# Reading a nanobody interface on a Solirubrobacterales cupin

An arginine on a loop of the target, a cupin domain-containing protein from Solirubrobacterales, gave this site an unusual feature: the starting nanobody met it with framework residues, while the CDRs covered the surface alongside. Every structure here was computed, and every effect on binding was a judgment from the modelled interface, not a measurement.

Target: MTGFSTVNLLEIEDSTGDRAPGMEARFGRKHLNSRDLGVSLFRYAPNLRSPMAHSHREQEEAYVVVAGSGRVLLDDQVQDLHQWDVVRVAPEIVRAFEAGPNGLDIIAIGGPKPPEGDGVPGTAAWPDAQ

Starting nanobody: QVKLQESGGGLVQPGESLTLSCAVSVRDFIFPLMGWYRQAPGKQREMVASIMLDDDASYLDSVKGRFTVSRDNTKNTVKLQMNSLKPEDTAIYYCNAVRGYYEKTDDYWGQGTQVTVSS

In silico complex, binder last:
């Protein structure tokens, strides 16, 4: 492994394929051959609620809003997201995202993860429409 | 509407290999977590292998190095390559897919496929 590597996240294949209309997920850890850092791009079409809610066993994550706006659900609390907001999320907190009217692009940054895997599926408890 | 169909089970000799495959009938669903469980007669169902959307895989300790899980999100399939099979691997193997989203979590199971490794 060399001491540095570069990848353009938009050149990484979208892991959702054609199964999640309006969503892209592009995972950088493997493409960067990174030991300690995950860096991924998630893109959500306008008004889309992510079909994925999850937490982690060990990995703290941060999410940077690089375009658009939206909301994040953190366990049972909702926060508004604006461009350049950064959200740090402790491993056990279930998180899910919702894009605003102009979509939402986020960079997810994760720390070291255990070799046996780290992600835990969760349930999003979005409040009913208001 | 979502249906999981396993294939690839059968009877083999110790040391041989099998590939299990699971096809998921879908509309616009994506599954953050897919995987394989097994249940031998008189035992509890146990997780054998799981795989996340980013290909992050987890394995039961007794199968590490022998089994490999993979997924193809374009075809919405998950596969389990089982090498160096042992009699203790004999079980019914079940495909599992999990979707956590919105107001509920959906957990889907196949009917199972028998794997028998003769002693």
């Amino acid at each position: 492994m060399t001491g540095f590597s570069t990848v353009n996240l938009l050149e990484i294949e979208d892991s959702t394929g054609d199964r999640a209309p309006g969503m892209e997920a592009r995972f950088g850890r493997k493409h960067l051959n990174s030991r300690d850092l995950g860096v991924s791009l998630f893109r959500y079409a306008p008004n889309l609620r992510s079909p994925m809610a999850h937490s982690h066993r060990e990995q703290e994550e941060a999410y940077v809003v690089v375009a658009g706006s939206g909301r994040v659900l953190l366990d049972d609390q909702v926060q508004d997201l604006h461009q350049w907001d950064v959200v740090r999320v402790a491993p056990e907190i279930v998180r899910a995202f919702e894009a605003g009217p102009n979509g939402l692009d986020i960079i997810a940054i994760g720390g070291p993860k255990p070799p046996e895997g780290d992600g835990v599926p969760g349930t999003a408890a979005w409040p009913d429409a208001q | 509407q979502v249906k999981l169909q396993e294939s690839g089970g059968g009877l083999v000799q110790p040391g041989e290999s099998l590939t299990l495959s699971c096809a998921v009938s879908v509309r616009d669903f994506i599954f953050p977590l897919m995987g394989w469980y097994r249940q031998a007669p008189g035992k509890q169902r146990e997780m054998v292998a799981s795989i996340m959307l980013d290909d992050d895989a987890s394995y039961l300790d007794s199968v590490k190095g022998r089994f490999t899980v993979s997924r193809d999100n374009t075809k919405n399939t998950v596969k389990l390559q089982m090498n160096s099979l042992k009699p203790e691997d004999t079980a019914i193997y079940y495909c599992n897919a999990v979707r956590g989203y919105y107001e509920k979590t959906d957990d889907y199971w196949g009917q199972g496929t028998q794997v028998t490794v003769s002693s």

Numbering is sequential along each chain, not by an antibody scheme. Substitutions are always in the binder, and target residues are labelled as such.

## CDR3 and CDR1

The first mutant combined Y102D, E103R and T105V, and the predicted affinity went up. Y102 had rested against target R49, whereas D102 formed a salt bridge with it, giving up a backbone hydrogen bond to target A124. R103 kept its own backbone bond to target A124 and reached target A125 and Q130, while V105 settled against target T123. Charge pairing plausibly helped, though this mutant could not apportion credit. All three substitutions were carried forward.

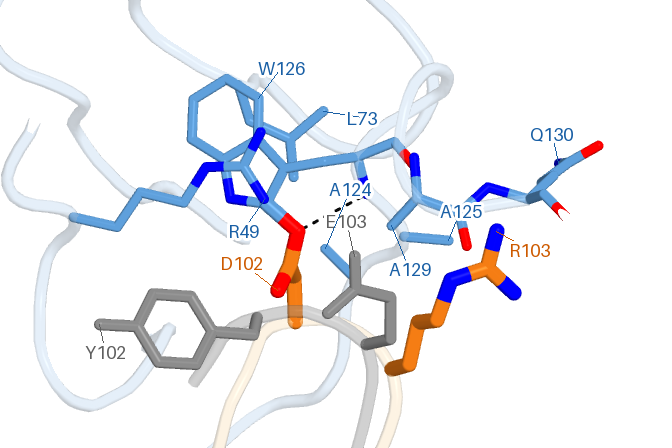
Y102D and E103R near target R49, A124, A125 and Q130, with old side chains gray, new ones orange and target residues blue. The close-ups each come from a single predicted structure, whose polar contacts are dashed; the text goes by what most predictions agree on, which may be fewer bonds.

P32L in CDR1 sent predicted binding far below that of the best design so far. P32 had lain against target P51 and M52, and with leucine the binder could not be placed reliably. Proline restricts the backbone, so it may have held CDR1 in a suitable shape.

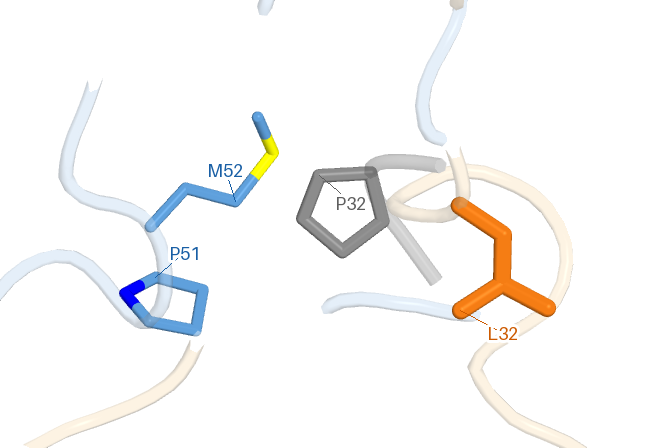
P32L beside target P51 and M52.

With F29I, also in CDR1, the binder was expected to bind about as tightly. Either residue hydrogen-bonded to target R19 backbone to backbone, an interaction that needs no particular side chain. The substitution was not kept.

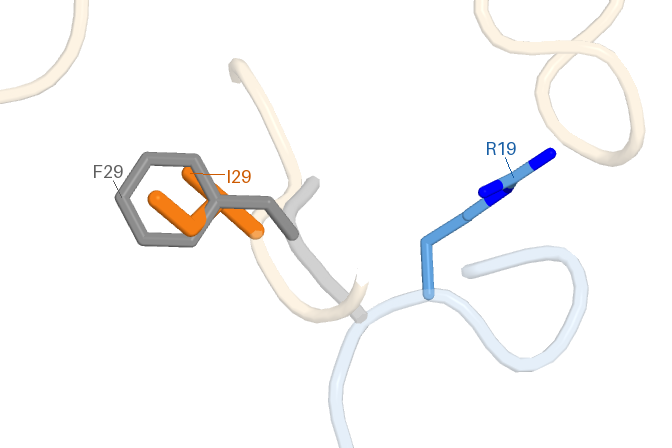
F29I beside target R19.

Once D102Y restored the original CDR3 tyrosine, binding was expected to fall steeply. The design that had paired with target R49 now had no dependable pose. This isolated position 102: in this background aspartate was strongly preferred, probably for its negative charge.

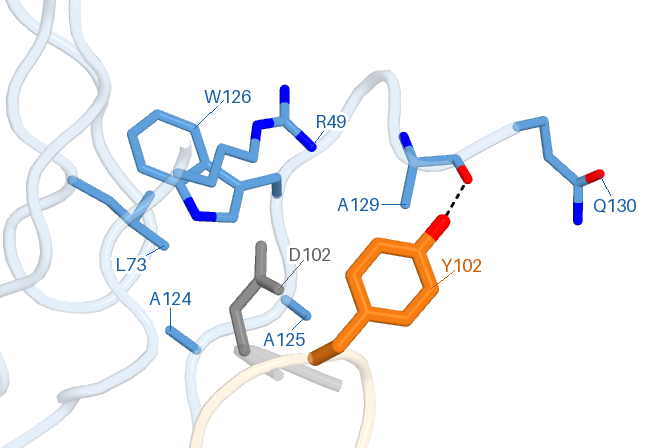
D102Y near target R49, A124 and W126.

## CDR2 and its neighboring loops

Following M52E in CDR2, the binder was predicted to bind more strongly. The methionine had touched the target's own M52. Glutamate instead formed a salt bridge with target K113 and hydrogen bonds to the backbone of target D118 and G119, and binder D54 also paired with that lysine. A lysine beside available backbone amides is a natural home for a carboxylate, which likely explained the gain. This became the best design so far.

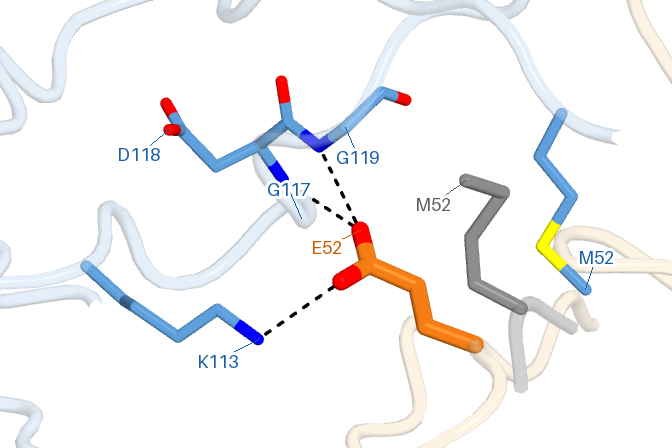
M52E among target M52, K113, D118 and G119.

For D28L, L53E and Y101V, one in each CDR, the computed affinity was sharply down. D28 had contacted target P21, L53 had nestled against target S15, F27 and M52, and Y101 had leaned on target P51. No trustworthy pose remained. Putting a charge on the largely greasy patch under L53 was one possible cause.

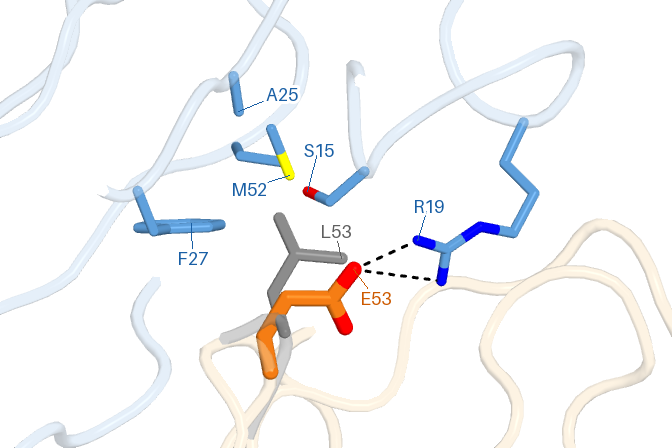
L53E near target S15, F27 and M52.

P32T, L53K and Y101R together left predicted binding well below the best design so far. Residues that had covered target M52, F27 and P51 became polar or charged, and the complex could not be modelled with confidence. Lost nonpolar packing or a looser CDR1 could each have been responsible.

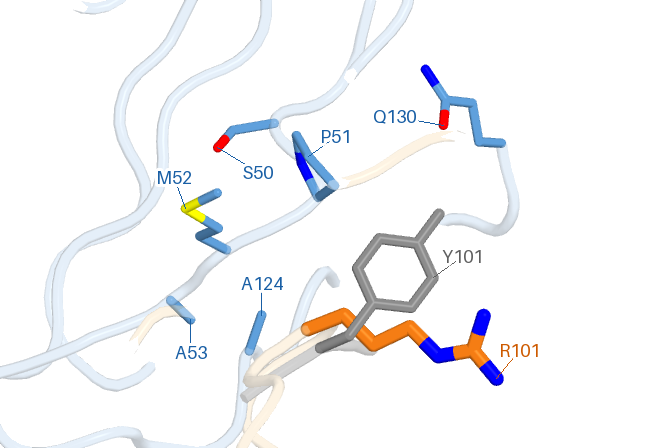
Y101R near target P51, M52 and A53, with the mutant laid onto the earlier design's pose.

With F29Q, D54S and D102Y, the binder was expected to bind much less tightly. S54 still touched target F27 but offered target K113 only a hydrogen bond in place of a salt bridge. Q29 lost the backbone bond to target R19. D102 had only grazed target A124 in the parent model, and tyrosine also made just glancing contact, so a broken bridge to target R49 could not be blamed here.

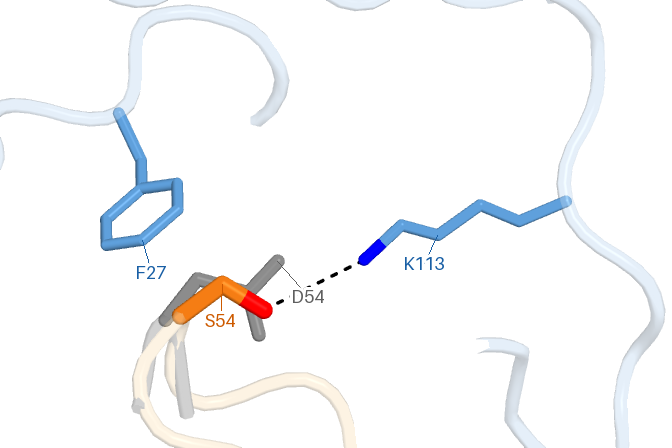
D54S beside target F27 and K113.

Once P32L, D55P and G100L were introduced, binding was expected to decrease greatly. The binder shifted: L32 had no stable partner, P55 moved from target K30 to F27, and L100 touched target P121 where glycine had bonded to the backbone of target A53. CDR1 also lost backbone bonds to target R19. Each substitution involved proline or glycine, suggesting altered loop geometry.

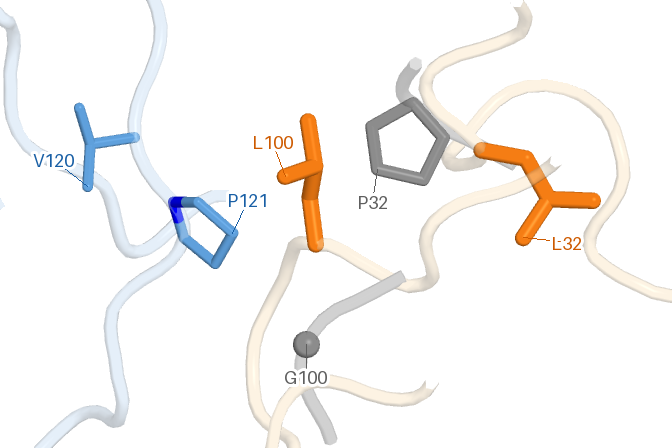
G100L and P32L near target V120 and P121, with the old binder laid onto the new pose.

## Around target R19 and the P121 strand

Following R27K, F29H and R103P, the binder was predicted to bind far more weakly. R27 and F29 had made backbone bonds to target R19, and R103 had bonded to the backbone of target A124 and W126. The mutant had no reliable placement. Proline lacks an amide hydrogen and might have disrupted the CDR3 pairing, although it was not tested alone.

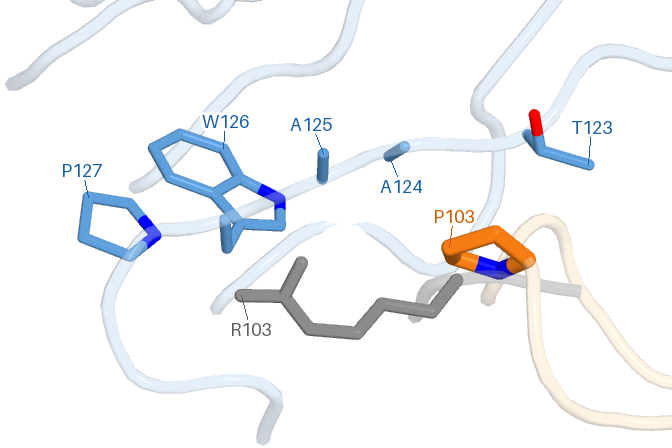
R103P along target T123 to P127.

The affinity prediction for L33N, D54Y and V98T came back far lower. L33 and V98 had both pressed on target P121, and D54 had paired with target K113. No convincing pose emerged, perhaps because polar side chains suited the proline ring poorly, or because tyrosine replaced a useful charge with bulk.

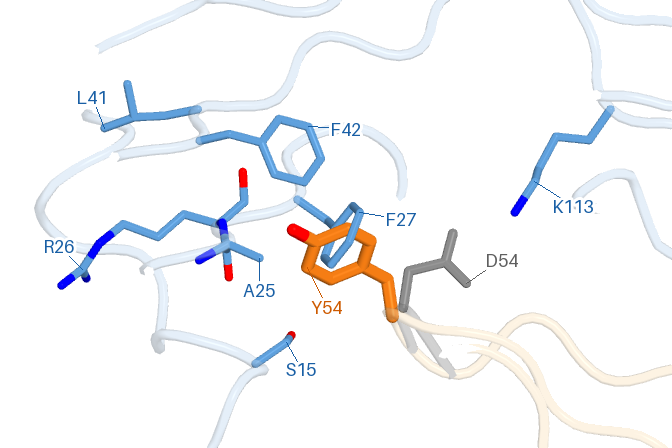
D54Y near target F27 and K113, with the mutant laid onto the earlier design's pose.

R27D, L33W and V98M left predicted binding roughly level with the best design so far. D27 turned a like-charge encounter with target R19 into a salt bridge. W33 spread over target H54, G119, V120 and P121, and M98 stayed on target P121. However, binder E52 and D54 lost their salt bridges to target K113, which may have offset the gains. These substitutions were not kept.

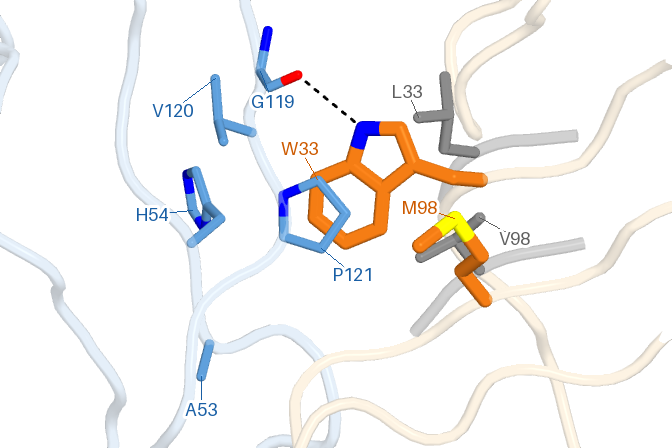
L33W and V98M near target H54, G119, V120 and P121.

## The loops around target P51 and M52

With D28N, P32L and D55G, the binder was expected to bind far less tightly. N28 still met target P21, and L32 touched target M52 and P121, but G55 lost the backbone bond to target K30. Binder R27 and T74 also lost their bonds to target R19. Leucine found room here, consistent with proline mattering for loop shape more than for size.

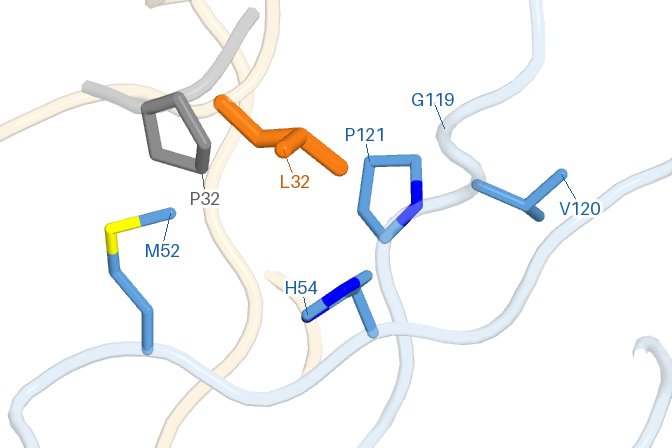
P32L near target M52 and P121.

Once F29I, A57T and Y101M were combined, binding was expected to increase. I29 kept the backbone bond to target R19, and T57, like alanine, only brushed target P115. M101 stayed on target P51 and added a backbone bond to target A124, while D102 regained its bridge to target R49 and lay against target W126. The contacts pointed to a better-seated CDR3, but neither Y101M nor A57T was isolated. All three substitutions were carried forward.

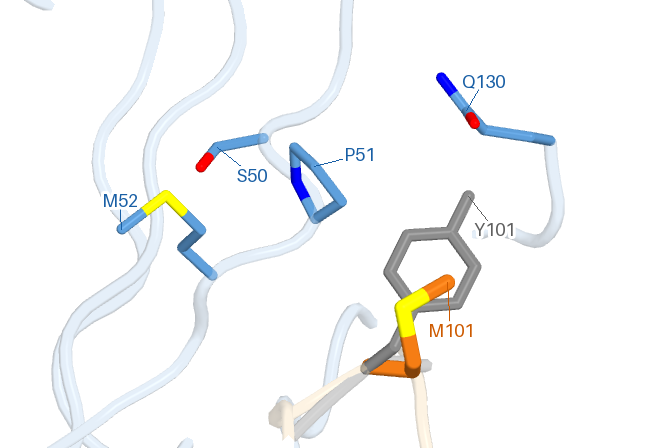
Y101M beside target S50, P51 and M52.

Following R27S, P32F and L33G, all in CDR1, the binder was predicted to bind much more weakly. S27 retained the backbone bond to target R19 but lost arginine's salt bridge to target D18. Neither F32 nor G33 held a lasting contact, so the lost packing on target M52 and P121 probably contributed.

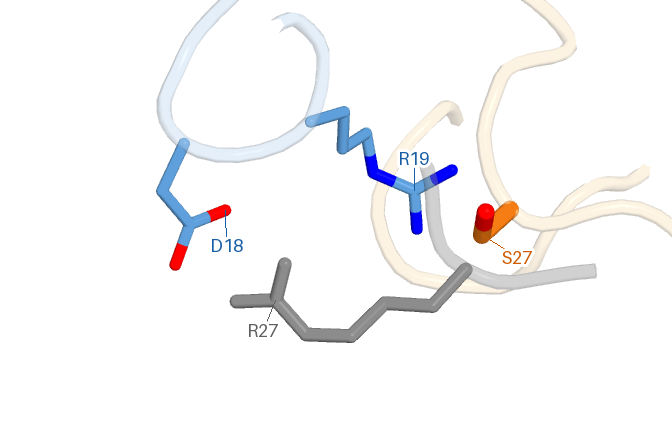
R27S beside target D18 and R19.

## The whole interface

The best design overall carried F29I, M52E, A57T, Y101M, Y102D, E103R and T105V. It was predicted to bind far better than the start, with a confidently modelled interface.

Final nanobody: QVKLQESGGGLVQPGESLTLSCAVSVRDIIFPLMGWYRQAPGKQREMVASIELDDDTSYLDSVKGRFTVSRDNTKNTVKLQMNSLKPEDTAIYYCNAVRGMDRKVDDYWGQGTQVTVSS

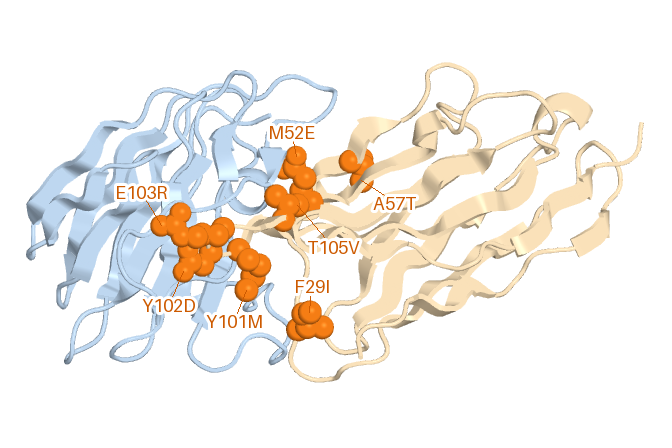
The final complex, with the target pale blue, the binder pale orange and side chains that differ from the start as orange spheres.

The predictions favored acidic binder residues facing the target's positive charges: E52, supported by D54 and D56, at target K113, and D102 at target R49. Single substitutions backed positions 52 and 102, as well as proline at 32.

On the less direct evidence of combined substitutions, they also favored nonpolar side chains at 53 against target F27 and M52, at 33 and 98 against target P121, and at 101 against target P51. Position 29 worked through its backbone and accepted phenylalanine or isoleucine.

The changes to avoid, by these predictions, were replacing P32, returning tyrosine to 102 and, more tentatively, charging position 53, removing the acid at 54, putting small or polar residues against target P121, or disturbing the backbone bonds to target R19 and A124.